User: One acidic residue stands out on this target: an aspartate in a loop, held by both an arginine and a tyrosine from a single helix of the starting binder. The target is the molybdopterin-guanine dinucleotide biosynthesis protein B from Alphaproteobacteria, and the binder is a 64-residue minibinder. Here are both sequences.

Target: MPLEDTKPQDTSSEQVKRQKVKRPHTNIFGITGTSGSGKTTLMTKLLPELKARGLSVSTVKLSHHDIYLDQPGKDSHNHRMAGAKEVMLASRSRWTLFHEHEPGGKSPDILTLTAQMKPVDLILVEGRRACPLGKLEVHRPGVSQELFCKEDSSIVAVASDGPIAGLGVPLIDLNDIAAIADFVIQRMGQAA

Starting binder: MTPEERERLFEALREETRRRLRDYLAKATDDDPVPPEARNGTDAEFEAAVRRYARVPFLAAVAR

Modelled complex:
């Protein structure tokens, strides 16, 4: 909606306050769970919901596999194979930076990775264990093989499509995207 | 917020962060995005990682 929503309340001091509350720094929140639990499906539904609420959101996808997005026979791939330390592929619409870690190295910590990204209100980190910051676990009792939250205090809620007994954290309906978005936004504003 | 309240807030954030890092590191591997100094470093290096990670939620809270 461009400029048409000019209701007095929406253009009031409350609307201005919401704009002023937009943070100059990035919050980071994880989405964790076992393979097949529905993390990616949740990510694709949660992102548009958060955007509709006025948040700028970027993502980090963590993989335990080597990932090659450049393609043999393309210039960027040829530059990498010839020994370029980094390759920037740029056009009018977008750019991509291909960065190689040192051979035999360890995954960089999440703060090092996110420091490479432009500031936004929120970065969502998707991965099996995601990162060592606050996170929500996706769990589907008929599919998921593990439940991480008893051994990982950074898991602050579980989103599930079925009941789970004995949780020490909130249980949220995996299909209630609005409730999940509410929870994430509330956690962005809380200490700890 | 008074200076005393700010210090209590930041101390609480460090304590929560310390707990989260220890839990995460208990099963972490080289594929996980953890601070290397927290995995195999001295106690002082671990506490430095705690302070760095605690700033993420602290900055959000202070910015309110």
């Amino acid at each position: 909606m461009p400029l048409e929503d000019t209701k007095p309340q929406d253009t009031s001091s409350e609307q201005v306050k919401r704009q002023k509350v937009k943070r100059p720094h990035t919050n980071i929140f994880g989405i964790t769970g076992t393979s097949g639990s529905g993390k990616t499906t949740l990510m694709t539904k949660l992102l548009p919901e958060l955007k509709a609420r006025g948040l700028s959101v970027s993502t980090v996808k963590l993989s335990h596999h080597d990932i090659y997005l450049d393609q043999p026979g393309k210039d960027s791939h040829n530059h990498r194979m010839a020994g370029a330390k980094e390759v920037m592929l740029a056009s009018r619409s977008r750019w991509t930076l291909f960065h190689e870690h040192e051979p035999g190295g360890k995954s960089p910590d999440i703060l090092t990775l996110t420091a490479q990204m432009k500031p936004v209100d929120l970065i969502l980190v998707e991965g099996r264990r995601a990162c060592p910051l606050g996170k929500l676990e996706v769990h589907r009792p008929g599919v998921s093989q593990e439940l991480f939250c008893k051994e990982d205090s950074s898991i602050v809620a579980v989103a599930s499509d079925g009941p789970i007994a004995g949780l020490g954290v909130p249980l949220i309906d995996l299909n209630d995207i609005a409730a999940i978005a509410d929870f994430v936004i509330q956690r962005m504003g809380q200490a700890a | 917020m008074t200076p005393e309240e700010r210090e209590r807030l930041f101390e609480a954030l460090r304590e929560e962060t310390r707990r989260r890092l220890r839990d995460y590191l208990a099963k972490a591997t080289d594929d996980d995005p953890v601070p290397p100094e927290a995995r195999n470093g001295t106690d002082a290096e671990f506490e430095a990682a705690v302070r760095r990670y605690a700033r993420v939620p602290f900055l959000a809270a202070v910015a309110r």

What holds them together?

Reply: That aspartate is the target's Asp109. In the model, the binder's Arg52 forms a salt bridge with it and Tyr53 a hydrogen bond, both from helix 3. Nearby, the binder's Asp30, in a loop, pairs with the target's Lys106, while Lys27 on helix 1 pairs with the target's Glu151. Val56 on helix 3 rests against the target's Ile28 and Leu111. Nobody has measured binding here: the structures and the outcomes alike are a prediction model's output.

User: Start near the end of helix 3, with Leu59 to Glu. Leu59 has no steady contact with the target. How does this mutant stack up against the working design, which for now is the starting one?

Reply: Far ahead of it, by prediction, so Glu59 is carried forward. The new side chain only grazes the target's His25, so the contacts don't account for so large a gain. Perhaps a charged residue simply suits a water-exposed edge better than an oily one.

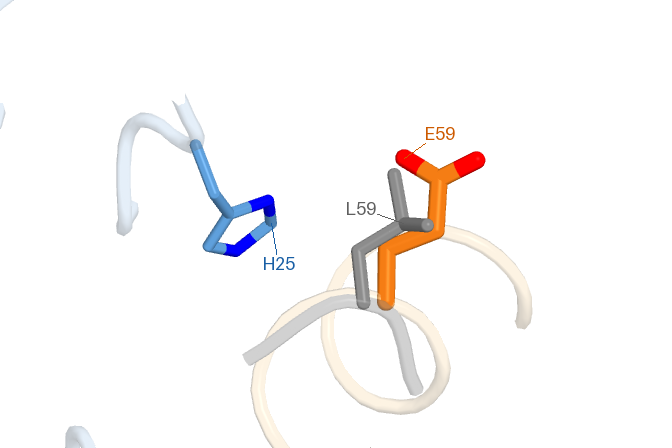
Leu59 to Glu, with the old side chain in gray, the new one in orange and the target's His25 in blue. Here and below, any dashes link polar atoms that lie close in one sampled model; the text follows the consensus of the predictions, so the two can differ.

User: Next, a double mutant: Val34 to Glu in the loop after helix 1, and Arg64 to Asn at the tail. Val34 lightly touches the target's Ser107 and Asp109, and Arg64 lies against its Gly189. Does the binder bind better with both?

Reply: No, about the same in the model, and the working design stays as it was. Glu34 keeps the same light touch, while Asn64 has no steady contact. Losing the Gly189 contact seems to matter little, perhaps because glycine offers no side chain to grip.

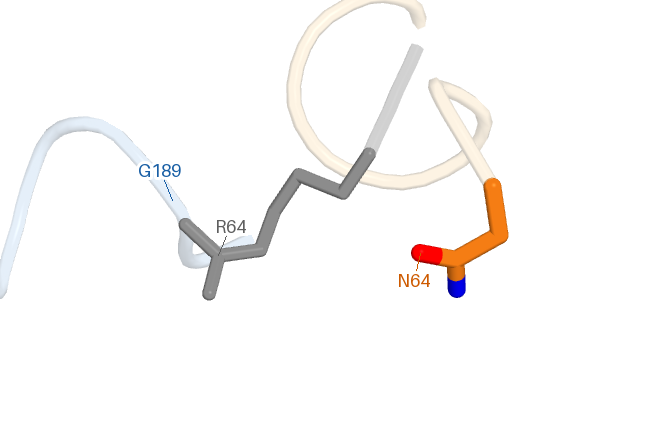
Arg64 to Asn, beside the target's Gly189.

User: Ala49 to Val, on helix 3, where the alanine has no steady target contact. Should this mutant be considered a downgrade?

Reply: No, the prediction makes it essentially a lateral move, and it isn't adopted. Val49 doesn't reach the target either. A slightly larger oily side chain away from the interface would be expected to change little.

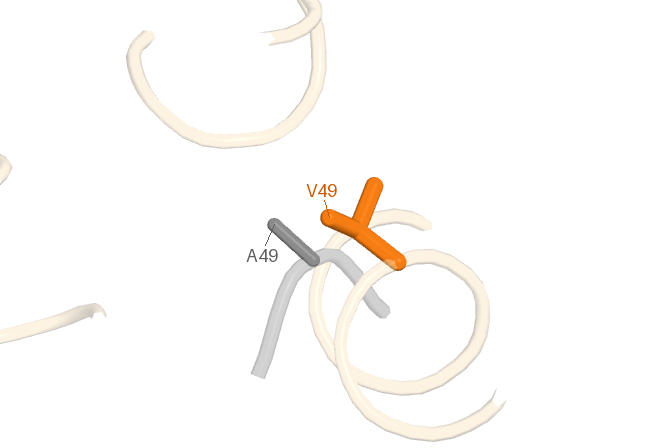
Ala49 to Val, with no target residue close enough to be drawn.

User: Ala60 to Pro, also on helix 3. The alanine brushes the target's His25, Asn27 and Met188. How does it compare with the working design?

Reply: Behind it, in the model's ranking, so Ala60 stays. Pro60 loses those light touches, and Val56 no longer rests on the target's Leu111, although the binder's Phe58 picks up Asn27 and Met188. Proline fits poorly inside a helix, which may be the cause.

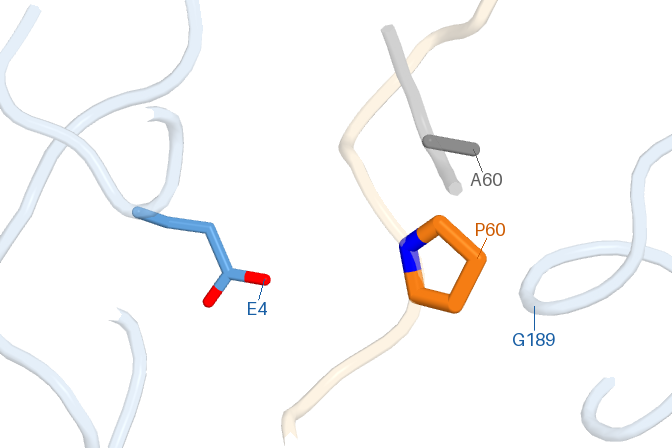
Ala60 to Pro, with the old binder laid onto the new pose and the target's Glu4 and Gly189 drawn.

User: Another pair: Lys27 to Arg on helix 1, and Pro36 to Gln at the start of helix 2. Lys27 hydrogen-bonds to the target's Arg129 through its backbone and forms a salt bridge with Glu151. Pro36 sits against the target's Asp109. Is predicted binding better with both?

Reply: Yes, better, and both mutations join the working design. Arg27 keeps the hydrogen bond and the salt bridge, and also packs against Arg129 and Glu151. Gln36 moves its contact to the target's Lys106. Arginine's larger polar end may help it cover more surface, but the pair doesn't show which mutation matters.

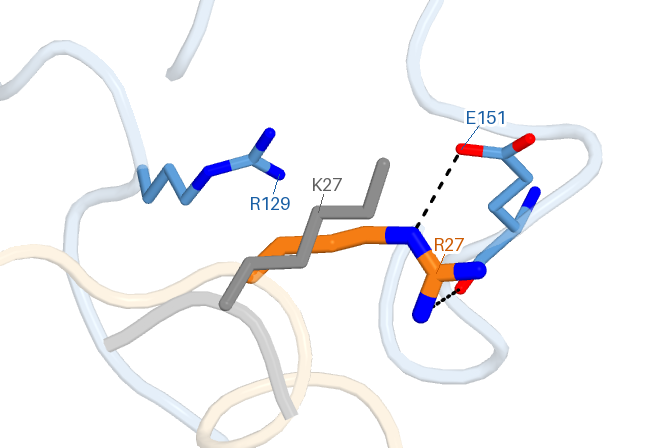
Lys27 to Arg, facing the target's Arg129 and Glu151.

User: Now Gln36 to Glu, putting a negative charge where the glutamine lies against the target's Lys106. Is it a downgrade from the working design?

Reply: No, it is predicted to be roughly a sideways step, and Gln36 stays. Despite the opposite charges, no salt bridge with Lys106 appears. Glu36 instead hydrogen-bonds to the target's Asp109 through its backbone. One contact seems to be traded for another.

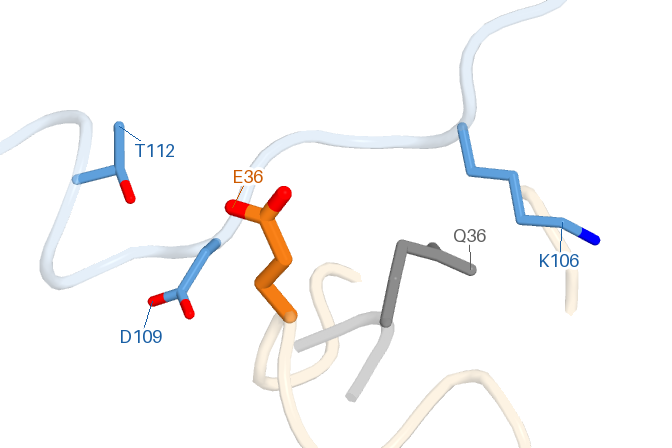
Gln36 to Glu, near the target's Lys106, Asp109 and Thr112.

User: Arg52 to Leu, then. That removes the arginine's salt bridge with the target's Asp109. How does the mutant rank?

Reply: Behind the working design, by prediction, so Arg52 stays. Leu52 packs against the target's Leu111, but an oily side chain can't answer Asp109's charge, and the new contact doesn't appear to make up for that.

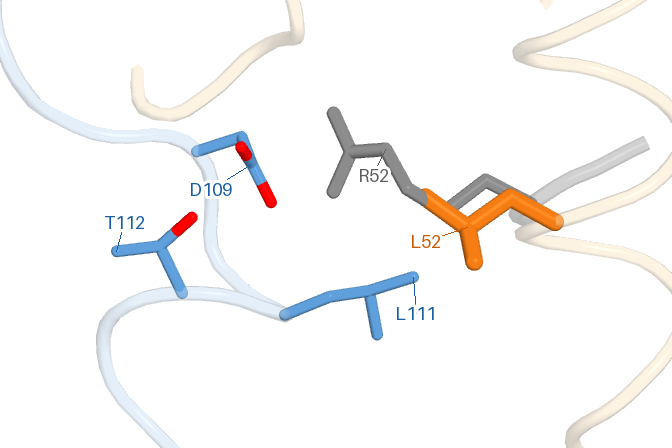
Arg52 to Leu, with the target's Asp109, Leu111 and Thr112.

User: Two together: Arg20 to Phe on helix 1, and Ala49 to Val again. Arg20 rests on the target's Ser154 but has a like charge, Arg187, close by. Ala49 still touches nothing. Does the binder do better?

Reply: Yes, better in the model, and both mutations are carried forward. Phe20 packs against the target's Leu133, Gly134, Ser153 and Ser154, and the binder's Glu16 now forms a salt bridge with Arg187. Val49 still has no contact. Swapping a repelled charge for a broad aromatic ring is a plausible reason. Ala49 to Val was level on its own in an earlier background, which points towards Phe20 without proving it.

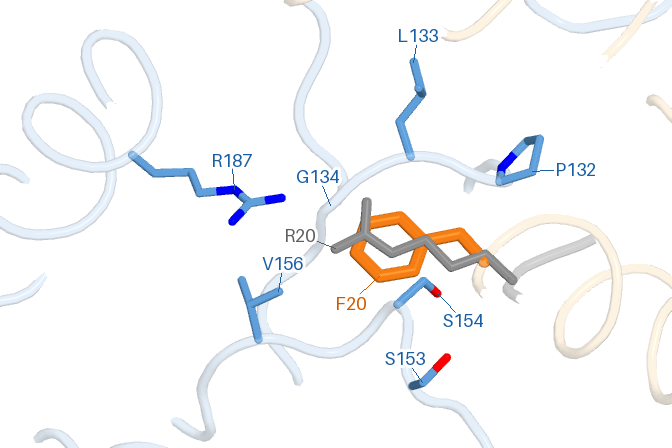
Arg20 to Phe, among the target's Pro132, Leu133, Gly134, Ser153, Ser154, Val156 and Arg187.

User: Asp30 to Met, in the loop after helix 1. The aspartate forms a salt bridge with the target's Lys106. Would this count as a downgrade?

Reply: Yes, a severe one by prediction, and Asp30 stays. Met30 has no steady contact with the target. An uncharged side chain leaves Lys106 without its partner, which probably explains much of the drop.

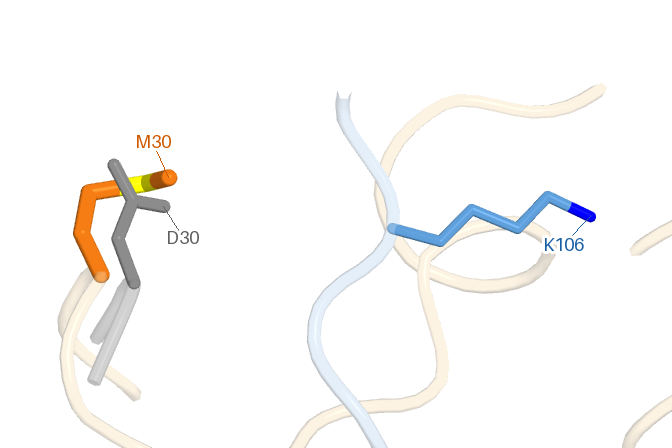
Asp30 to Met, beside the target's Lys106.

User: Phe20 to Tyr, with Ala63 to Ser near the tail. Phe20 covers the target's Leu133, Gly134, Ser153 and Ser154, while Ala63 only grazes Arg23 and His25. Where does this mutant land?

Reply: Roughly level with the working design in the model, so neither mutation is adopted. Tyr20 gives up Gly134 but gains a hydrogen bond to the target's Arg187, and Ser63 settles against His25. Tyrosine keeps the aromatic ring, which may be why little changes.

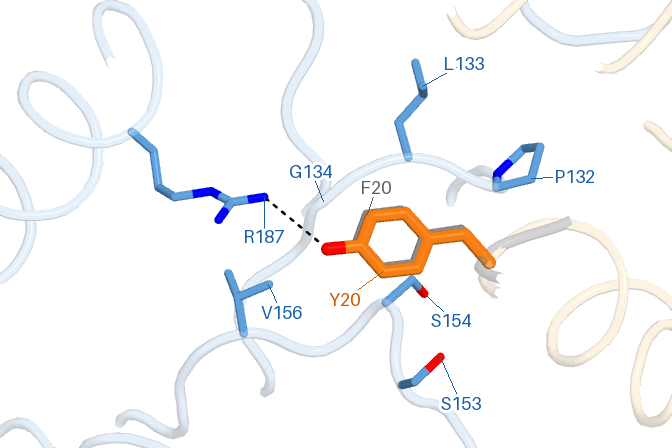
Phe20 to Tyr, with the target's Pro132, Leu133, Gly134, Ser153, Ser154, Val156 and Arg187.

User: Asp30 to Glu together with Arg52 to Leu. The two old residues form salt bridges with the target's Lys106 and Asp109 respectively. Is predicted binding any better?

Reply: No, worse, and both old residues stay. Glu30 keeps the salt bridge with Lys106, but Leu52 loses the one with Asp109 and only skims the target's Leu111. The missing charge at 52 is the likelier cause, since Arg52 to Leu also fell behind alone, though the pair can't settle it.

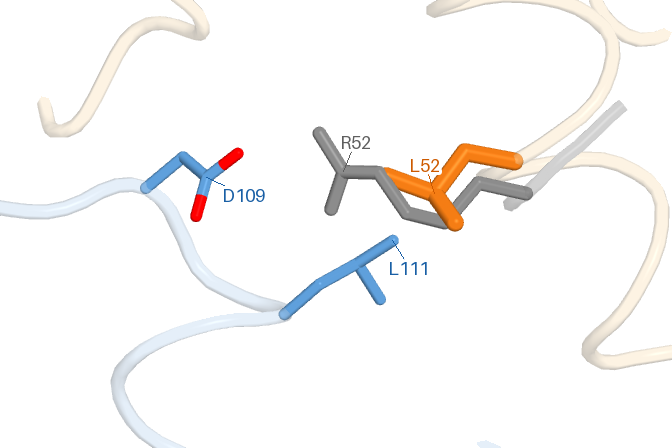
Arg52 to Leu, shown with the target's Asp109 and Leu111.

User: Gln36 to Asp, plus Val56 to Leu on helix 3. Gln36 lies against the target's Lys106, and Val56 packs on Asn27, Ile28 and Leu133. Is the double mutant a downgrade?

Reply: Yes, a large one by prediction, so neither is kept. Asp36 does gain a salt bridge with Lys106. Leu56 holds Ile28 and picks up Leu111, but loses Asn27 and Leu133. The longer side chain may fit less well there, but the two effects can't be separated.

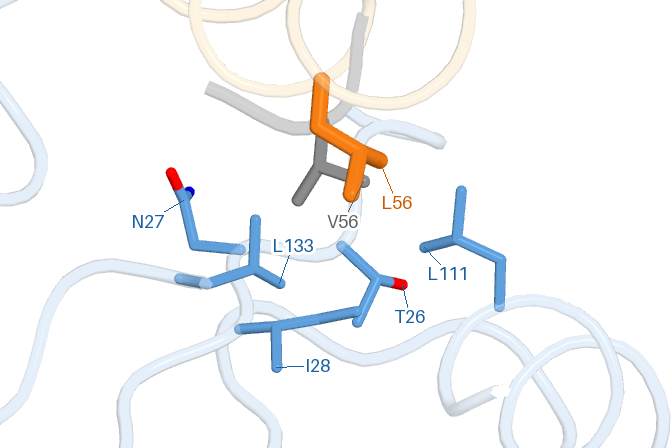
Val56 to Leu, with the target's Thr26, Asn27, Ile28, Leu111 and Leu133.

User: Arg52 to Tyr with Ala60 to Leu, both on helix 3. Arg52 has its salt bridge with the target's Asp109, and Ala60 packs on Asn27. How does this pair compare?

Reply: Far behind the working design in the model, and neither is adopted. Tyr52 packs on the target's Leu111 without replacing the salt bridge, and Tyr53 loses its own hydrogen bond to Asp109. Leu60 reaches both His25 and Asn27. Losing the positive charge at 52 is a likely part of it, but the bulk at 60 may contribute too.

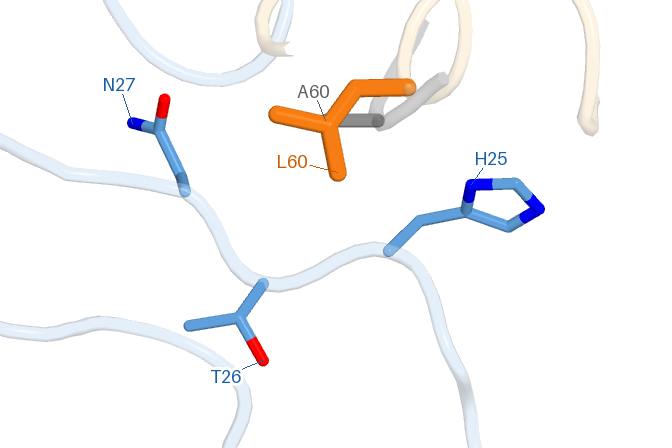
Ala60 to Leu, next to the target's His25, Thr26 and Asn27.

User: Arg27 to Gln, with Ala63 to Gly. Arg27 packs on the target's Arg129 and Glu151, hydrogen-bonds with both and forms a salt bridge with Glu151. Ala63 grazes Arg23 and His25. Does the binder improve?

Reply: No, it is predicted to bind about as well, and the working design is unchanged. Gln27 loses Glu151 but keeps its packing and backbone hydrogen bond at Arg129. Gly63 still grazes His25. A polar side chain without charge may be enough at 27.

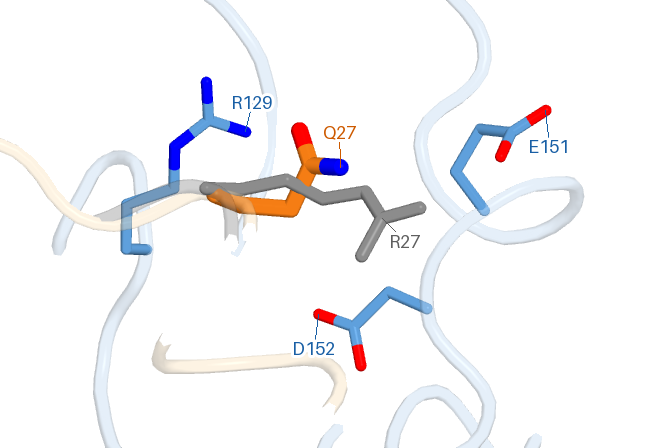
Arg27 to Gln, by the target's Arg129, Glu151 and Asp152.

User: Glu16 to Tyr, on helix 1, where the glutamate forms a salt bridge with the target's Arg187. Downgrade or not?

Reply: A downgrade, and a large one in the prediction, so Glu16 stays. Tyr16 packs on the target's Ala192 instead, and Phe20 loses Gly134. Tyrosine has no negative charge to offer Arg187, which is the probable reason.

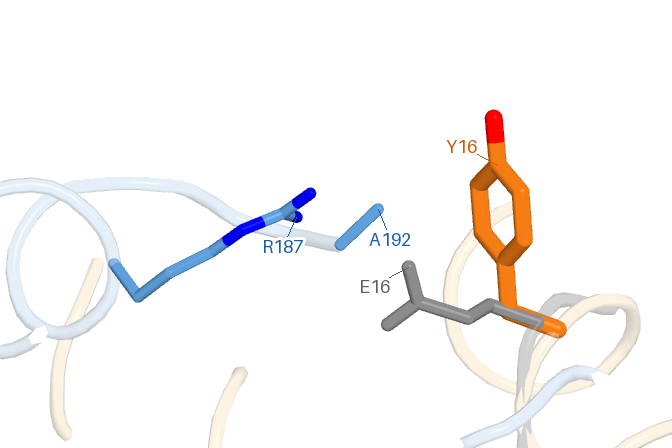
Glu16 to Tyr, near the target's Arg187 and Ala192.

User: And Gln36 to Arg, where the glutamine packs on the target's Lys106?

Reply: Behind the working design, by prediction, so Gln36 stays. Arg36 still lies against Lys106, and other contacts appear, including a salt bridge from the binder's Asp32 to the target's Arg129. Two positive charges side by side probably cost more than those return.

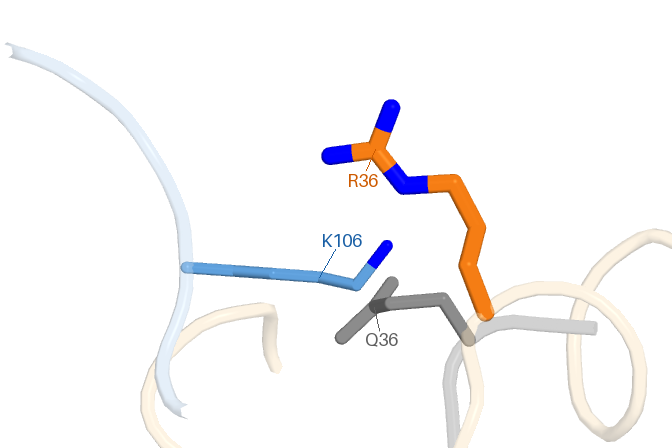
Gln36 to Arg, against the target's Lys106.

User: Which design stands at the end?

Reply: The one carrying Phe20, Arg27, Gln36, Val49 and Glu59, predicted to be far better than the start.

Final design: MTPEERERLFEALREETRRFLRDYLARATDDDPVPQEARNGTDAEFEAVVRRYARVPFEAAVAR

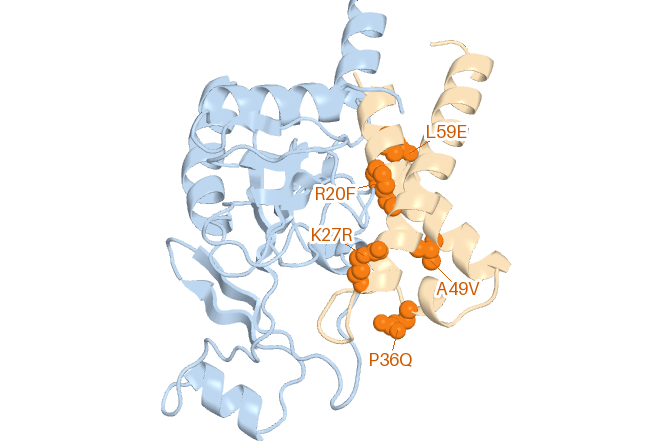
The whole final complex, with the target in pale blue, the binder in pale orange and the side chains that differ from the start as orange spheres.

User: So what does this target want from a binder?

Reply: The predictions favor matching its charges first. Position 52 wants a positive side chain for the target's Asp109: every mutant lacking Arg52 falls behind, whether it carries leucine or tyrosine, though only one leucine mutant tests the position alone. Position 30 wants a negative one for Lys106; methionine is costly, and glutamate keeps the bridge but was never tried alone. Position 16 wants a glutamate for Arg187.

Position 20 favors an aromatic ring over the target's Leu133 and its serines, with phenylalanine and tyrosine about equal. Position 27 accepts arginine or glutamine against Arg129. At 36, glutamine and glutamate look equivalent, arginine is best avoided beside Lys106, and aspartate remains unresolved.

On helix 3, keep valine at 56 and alanine at 60. Proline at 60 does worse, while leucine at either position appears only in losing pairs, so the warning against it is weaker. Glutamate at 59 brings a large predicted gain that its contacts don't explain. Positions 34, 49, 63 and 64 seem tolerant of the changes tried, and are poor places to look for large gains.